Engineer: The target is a lipoyl-binding domain-containing protein from Aquimarina, with this sequence: METQEEKIMKELIKMPSAMEEPMRIGDICHLRNSKVKKGDIIIIIESENYYMEIEAPINGLIQYNVEKNQLVMTGDLLCTIDKEQDIRI

The starting nanobody, numbered sequentially rather than by an antibody scheme, is: QVQLQESGGGLVQPGGSLRLSCAASGSIENAEEVGWYRQVPGKERELVATIDKGGIKIFADSARGRFTISRGNAKNTVYLQMNNLKPEDTAVYYCWSLWIGGGITDTWGQGTQVTVSS

Predicted starting complex, target first:
């Protein structure tokens, strides 16, 4: 039996521009290394007056690069999503 | 420049719900941000909820757990679902869009009154 590796697509999710900075990670919405679907809310980010909902842009396995209560600024890496590998013979 | 028209405002009892609609005269799919602000007389307009091109949603903390924002299936609409309304939500609600290209411009609707009163 042979397998062919497919190129793994990794999606980087970075802190977007915000009206108030720094902001704080308010909720890590899934377990680390768990499956998420496109559209799932994956991180809640908060400031004194506002909060953001960040959604998964693709299906895949999520790995977080931040922790609850961590302060973040525009451009900080929040998480990555690895698209599931297809293995074909 | 697109024109924005709100609808769905009105009088509602505390705990009630309203759905605001914003109809644009053209596509707002490519607007940098679209959403809703509100204004109480004598105060500045404040952000209620916005959604950007990438799908990032920003909400006033006072709306947490009560409001949701969505784009309509047509590329010229945006909705604000407001649940569990409180008297402090009483305001004029404005649809708003932000455009970038040759300069930063924003567009405002005429506003729709929301009154939450027992």
């Amino acid at each position: 039996m042979e397998t062919q590796e497919e190129k793994i697509m990794k999606e980087l999710i970075k802190m977007p521009s915000a009206m108030e900075e720094p902001m704080r990670i308010g909720d890590i919405c899934h377990l680390r290394n768990s499956k998420v679907k496109k559209g799932d809310i994956i991180i809640i980010i908060e400031s004194e007056n506002y909060y953001m909902e960040i959604e998964a842009p693709i299906n895949g396995l999520i790995q977080y690069n931040v922790e609850k209560n961590q302060l973040v600024m525009t451009g900080d890496l929040l998480c990555t999503i690895d698209k599931e590998q297809d293995i074909r013979i | 420049q697109v024109q924005l028209q709100e609808s769905g405002g009105g009088l509602v009892q505390p705990g009630g719900s309203l759905r605001l609609s914003c109809a644009a005269s053209g596509s707002i799919e490519n607007a940098e941000e679209v959403g809703w602000y509100r204004q109480v007389p004598g105060k500045e307009r404040e952000l209620v909820a916005t959604i950007d091109k990438g799908g990032i949603k920003i909400f006033a903390d006072s709306a947490r757990g009560r409001f949701t924002i969505s784009r309509g299936n047509a590329k010229n609409t945006v909705y604000l679902q407001m649940n569990n309304l409180k008297p402090e939500d009483t305001a004029v609600y404005y649809c708003w869009s932000l455009w970038i290209g040759g300069g930063i411009t924003d567009t405002w609707g005429q506003g729709t009154q929301v009154t939450v009163s027992s």

Analyst: All the structures and binding effects here are predicted by a model, not measured in a laboratory.

Engineer: The first round is G55→N in the binder's CDR2, where the glycine only grazes the target's E55. Does that make a better or a worse binder?

Analyst: Neither; predicted binding stays comparable. The asparagine adds a hydrogen bond to E55, apparently worth little in this setting. The starting design remains the template, the best so far, on which the next swap is made.

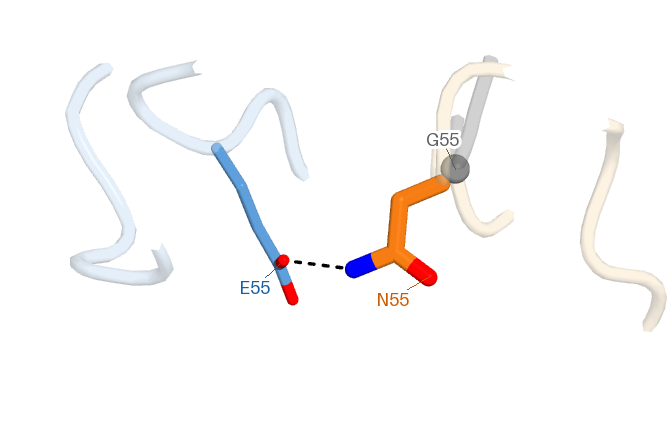
G55→N beside target E55, with the old residue in gray, the new one in orange and the target in blue. Each close-up shows one of several predicted models, with close polar atoms joined by dashes; the text goes by what most predictions agree on, which may be fewer bonds.

Engineer: The binder's I58, also in CDR2, rests against target Y50 and M52. What's the likely effect of I58→T?

Analyst: Likely no real change, so the template keeps isoleucine. Threonine retains M52 and loses Y50. Both side chains branch at the beta carbon, and that shared shape may be enough here.

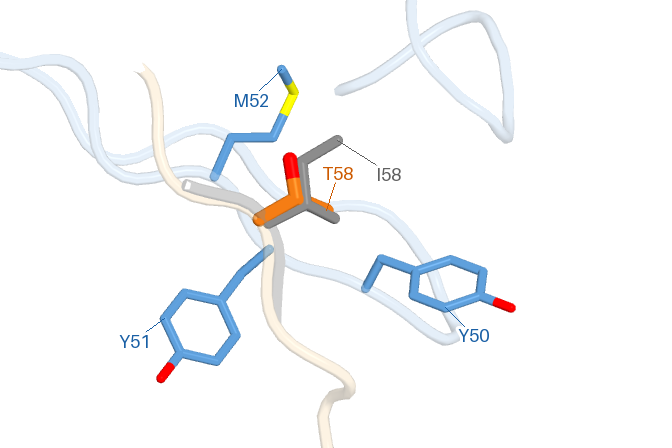
I58→T with target Y50, Y51 and M52.

Engineer: I need a binder at least as good as the template. Does I58→Q, replacing that same neighbour of Y50 and M52, clear the bar?

Analyst: No, it is predicted to fall short and is dropped. Glutamine touches target M52 and M19 and hydrogen-bonds to the M19 backbone, but leaves Y50. That bond may not repay the cost of putting a long, flexible, polar side chain among methionines.

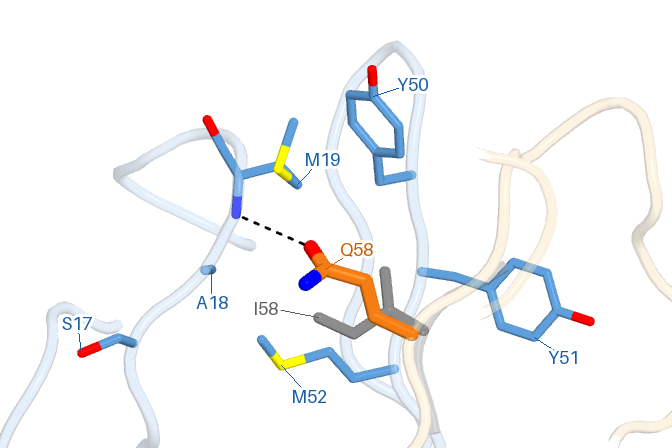
I58→Q with target residues including M19, Y50 and M52.

Engineer: In CDR2, I56 lies against the target's P16 and I54. What's the binding verdict on I56→L?

Analyst: Indifferent: no real change is predicted, and the template stands. Leucine keeps P16 and trades I54 for target M52, while the binder's framework R64 loses its packing against target E46. One hydrophobic contact seems to substitute for another.

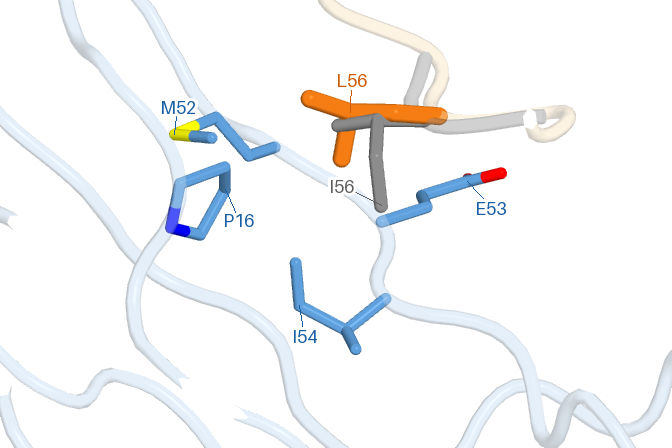
I56→L with target P16, M52, E53 and I54.

Engineer: The binder's K57, in CDR2, has a backbone-to-backbone hydrogen bond with target E53 and a salt bridge with target E55. Does K57→R favour or disfavour binding?

Analyst: It favours binding in the prediction, and R57 enters the template. Arginine preserves both interactions and also lies against E55. Its broad, flat guanidinium group probably gives the glutamate more surface to meet while supplying the same positive charge.

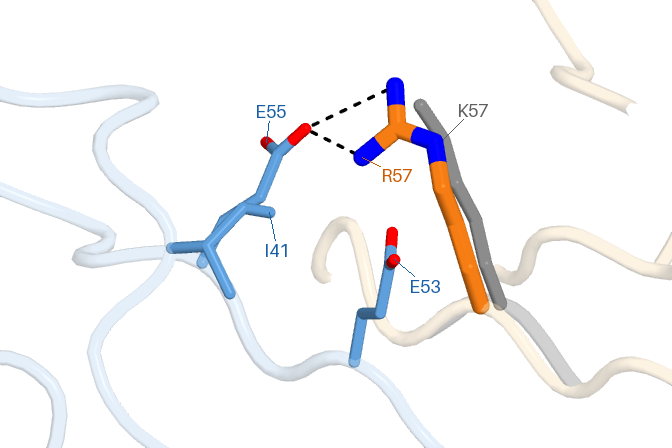
K57→R with target I41, E53 and E55.

Engineer: Over in CDR1, E32 has no stable contact with the target. Is E32→D predicted to improve on the new template?

Analyst: No, it is roughly equal, so E32 stays. Aspartate finds no lasting partner either. Shortening a side chain outside the interface while keeping its charge presumably changes little for the target.

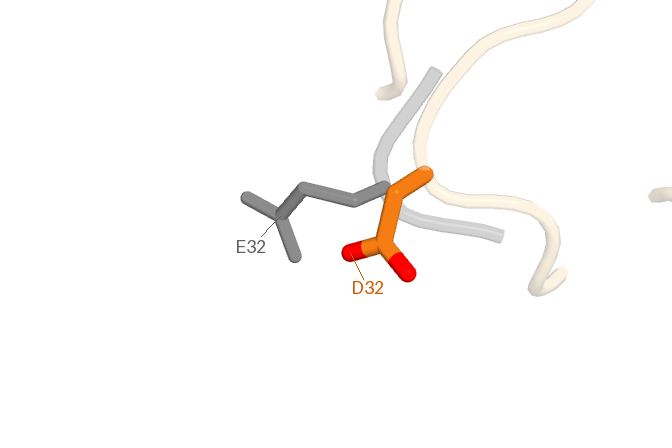
E32→D, with no target residue near enough to draw.

Engineer: Back to the binder's R57, with its backbone bond to target E53 and its packing and salt bridge with E55. Does R57→Q make a better or a worse binder?

Analyst: A far worse one, as modelled, so arginine stays. Glutamine keeps the backbone bond and hydrogen-bonds to E55, but it cannot form a salt bridge. That suggests the positive charge matters beside these glutamates, and a neutral hydrogen bond is a poor substitute.

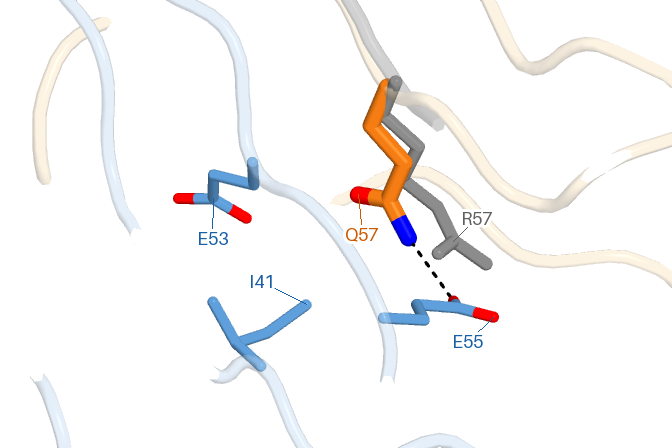
R57→Q with target I41, E53 and E55.

Engineer: In this template, the binder's I56 touches just P16 on the target. What's the likely effect of I56→L now that R57 is present?

Analyst: Likely no real change in binding, and I56 is retained. Leucine again reaches target P16 and M52. The spot seems to accept either arrangement of a medium-sized hydrophobic side chain.

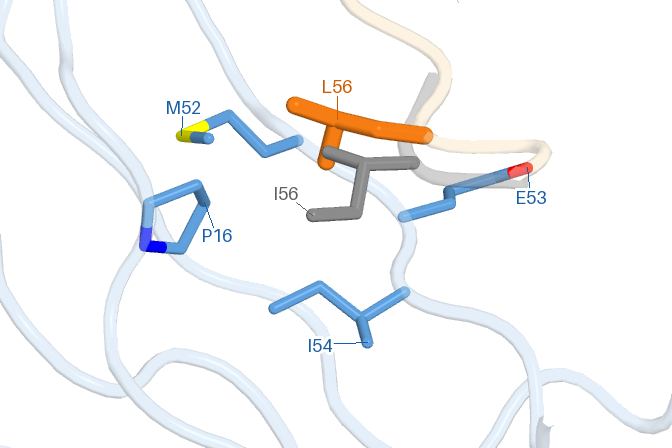
I56→L shown with target P16, M52, E53 and I54.

Engineer: F59 in CDR2 pairs its backbone with target Y51 and leans on Y51 and E53. Is F59→L at least as good as the template?

Analyst: Yes, it is predicted to match it, though a tie leaves F59 in place. Leucine keeps the backbone hydrogen bond and the same neighbours, so an aromatic ring appears unnecessary.

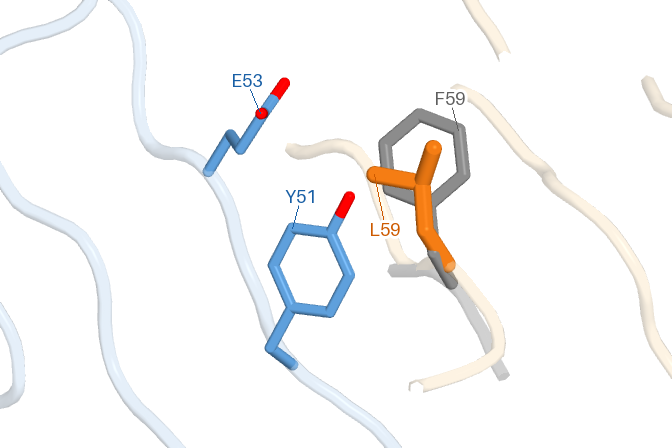
F59→L with target Y51 and E53.

Engineer: What's the verdict on I58→M, where the binder's isoleucine meets target Y50 and M52?

Analyst: Unfavourable: weaker predicted binding, so the template is unchanged. Methionine keeps M52 and shifts from Y50 to target M19, much as glutamine does. Threonine loses Y50 without penalty, so the likelier trouble is a longer, unbranched side chain, even a hydrophobic one.

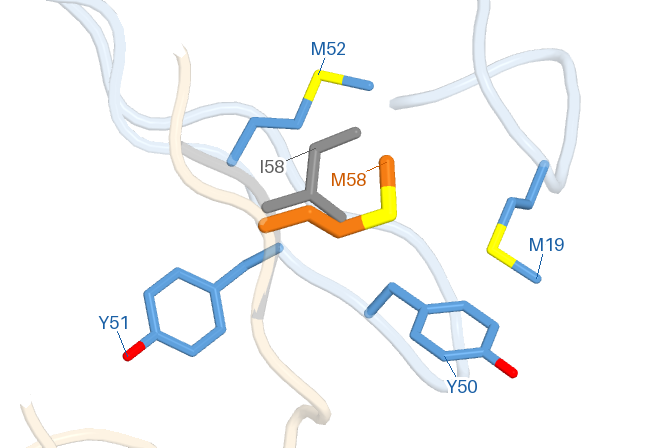
I58→M with target M19, Y50, Y51 and M52.

Engineer: F59→W enlarges the binder's ring that sits against target Y51 and E53. Does that favour or disfavour binding?

Analyst: It strongly disfavours predicted binding and is not kept. Tryptophan has the same neighbours and the same backbone bond to Y51, so the contacts don't explain the loss. Its double ring may simply be too bulky to settle comfortably.

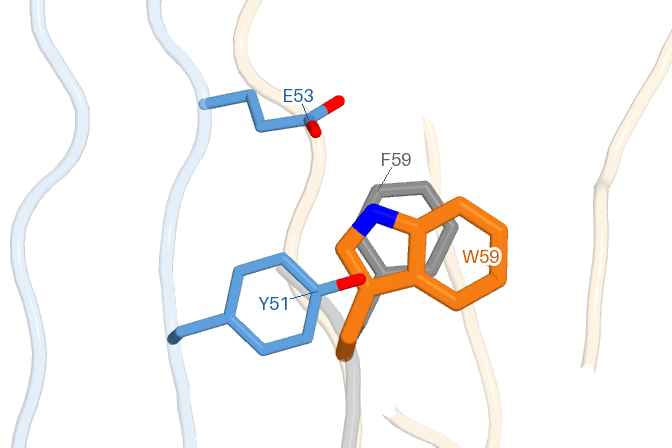
F59→W with target Y51 and E53.

Engineer: The binder's D52 is in CDR2 but makes no consistent contact with the target. Is D52→L predicted to be an improvement?

Analyst: Yes, an improvement, and L52 joins R57 in the template. Leucine makes no consistent contact either, so there is no direct explanation. Removing a negative charge may ease the approach to an acidic surface, or leucine may influence the loop's shape, but both are conjecture.

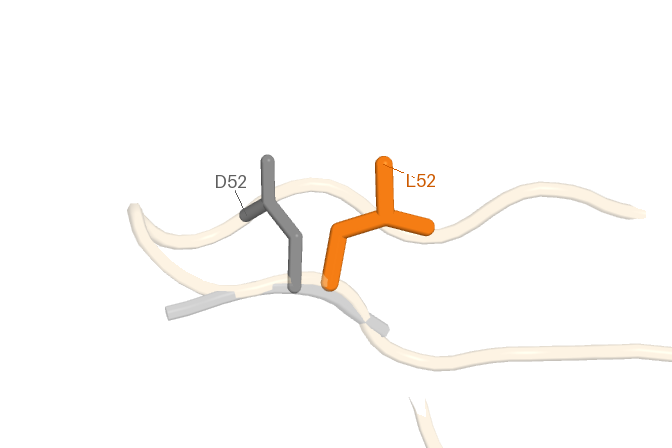
D52→L, with no target residue close enough to show.

Engineer: Does F59→H give a better or a worse binder? The phenylalanine still contacts target Y51 and E53, with its backbone bonded to Y51.

Analyst: A worse one, by prediction, so F59 stays. Histidine holds both interactions with Y51 but loses E53. New contacts elsewhere, from binder I56 to target M52 and from binder I58 and A60 to target Y50, don't compensate. Since leucine is tolerated, histidine's polarity is a more plausible cause than its smaller size.

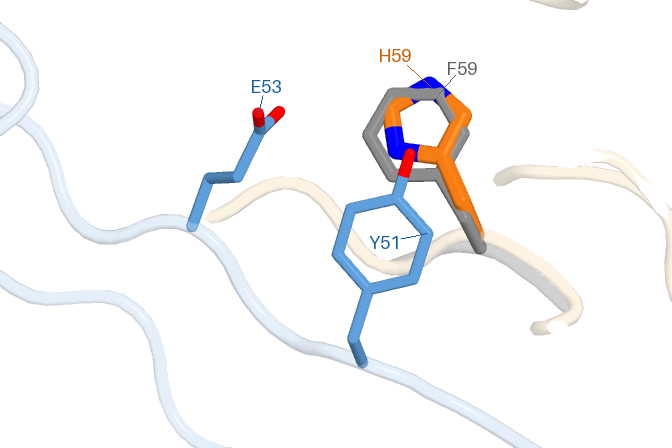
F59→H with target Y51 and E53.

Engineer: What's the likely effect of I56→V, which trims the binder's side chain next to target P16?

Analyst: Binding likely stays about the same, and so does the template. Valine touches P16 and also target I54. With isoleucine, leucine and valine all comparable, this patch seems undemanding about the exact aliphatic shape.

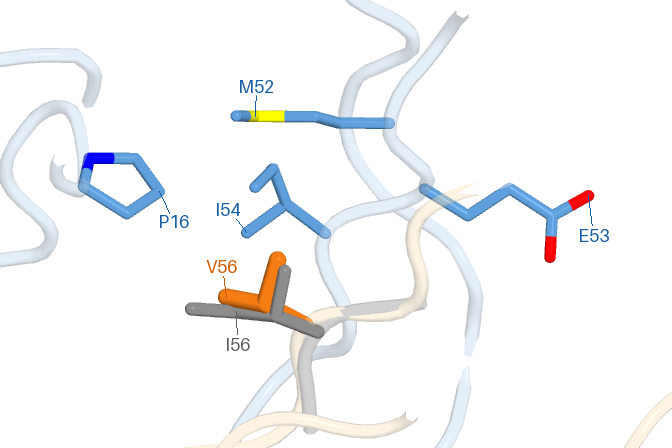
I56→V with target P16, M52, E53 and I54.

Engineer: In the current template, the binder's I58 rests on target M52 alone. Does I58→F at least match it?

Analyst: No, its computed binding falls short, and it is set aside. The ring contacts target A18 as well as M52, and binder I56 picks up M52 too. More contact need not mean a better fit: taken together, the swaps at 58 suggest a preference for compact, beta-branched residues, which suit an extended backbone.

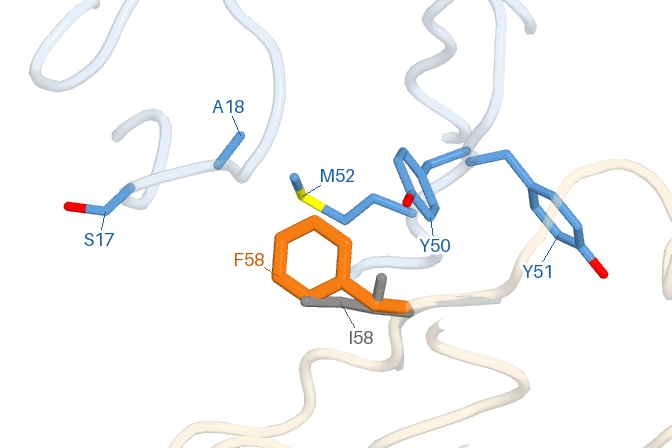
I58→F with target residues including A18, Y50 and M52.

Engineer: G54 in CDR2 just brushes the target's E55. What's the binding verdict on G54→M?

Analyst: Indifferent: no real change is expected, so glycine remains. Methionine only skims target E11 and E55. It probably finds no hydrophobic surface there to bury itself against.

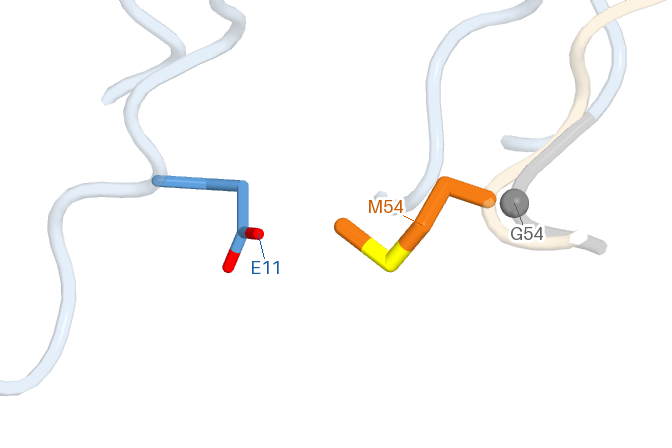
G54→M with target E11.

Engineer: The binder's G55 now has a backbone-to-backbone hydrogen bond with target E55. Does G55→K favour or disfavour binding?

Analyst: It does neither in the prediction and isn't carried forward. Lysine keeps the backbone bond, and binder I56 gains contact with target M52. No salt bridge appears, which may be why the added charge brings no benefit.

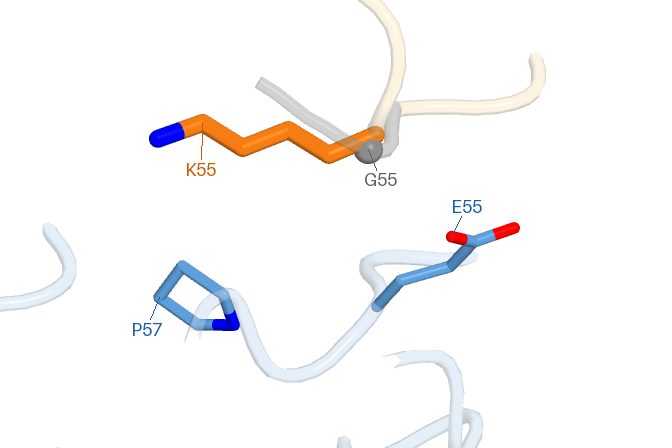
G55→K with target E55 and P57.

Engineer: Take that same glycine, backbone-bonded to target E55. Is G55→N predicted to improve on the template that carries L52 and R57?

Analyst: Yes, it improves on it, and N55 is adopted. Asparagine keeps the backbone pairing, adds another hydrogen bond to the E55 backbone and nestles against that residue. Binder I56 also regains target I54. The same swap is neutral in the first round, where the glycine hardly reaches E55. The intervening swaps may have positioned the loop so that asparagine can help, though their separate roles in that are unknown.

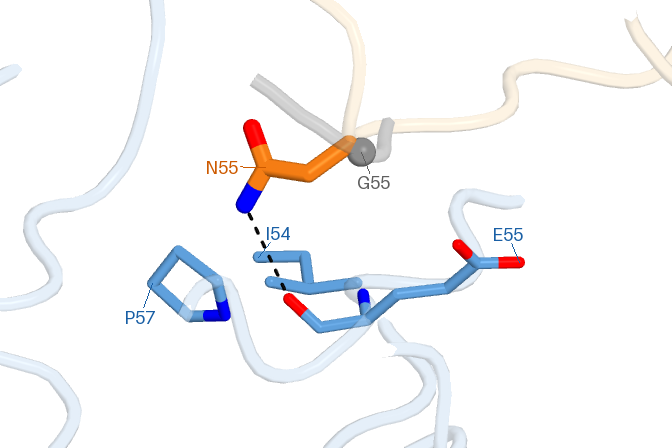
G55→N with target I54, E55 and P57.

Engineer: R57→E reverses the charge of the binder residue that pairs backbones with target E53 and salt-bridges to E55. A better or a worse binder?

Analyst: A far worse one in the prediction, so R57 is kept. The backbone bond survives, but the salt bridge gives way to a negative charge close to both E53 and E55. Binder N55 also loses its extra bond to the E55 backbone. Repulsion probably compounds the loss of attraction seen with glutamine.

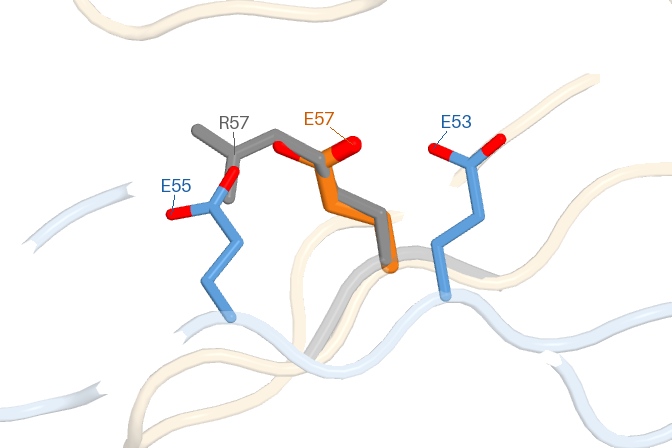
R57→E with target E53 and E55.

Engineer: Which design comes out best overall?

Analyst: The one carrying D52→L, G55→N and K57→R. It is predicted to bind far better than the start, and its interface is modelled with confidence. Its sequence is: QVQLQESGGGLVQPGGSLRLSCAASGSIENAEEVGWYRQVPGKERELVATILKGNIRIFADSARGRFTISRGNAKNTVYLQMNNLKPEDTAVYYCWSLWIGGGITDTWGQGTQVTVSS

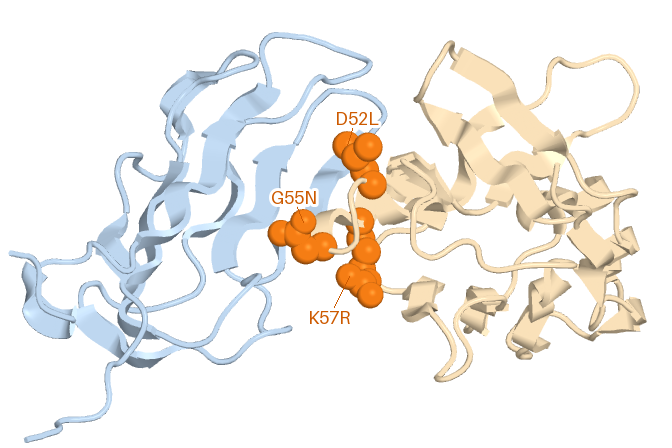
The whole final complex, with the target in pale blue, the binder in pale orange and the side chains changed from the start as orange spheres.

Engineer: So what does this target want from a binder?

Analyst: The predictions favour a CDR2 lying along the target's strand, with binder residues 55, 57 and 59 bonded backbone to backbone with target E55, E53 and Y51. The framework adds L47 against target Y50, D61 paired with the backbone of target N49, and R64 salt-bridged to target E46 and touching Y51, though no swap tests those positions.

Among the binder's side chains, they favour a positive charge at 57, arginine above lysine, and asparagine at 55 once L52 and R57 are present. Position 56 accepts isoleucine, leucine or valine beside target P16. Position 58 does best with compact, beta-branched isoleucine or threonine on target M52, and 59 with a moderately sized hydrophobic residue, phenylalanine or leucine. Leucine is preferred to aspartate at 52, for reasons the contacts don't reveal.

The largest predicted losses come from glutamine or glutamate at 57 and tryptophan at 59. The predictions also argue against histidine at 59 and long or bulky side chains at 58, even when those bring new contacts.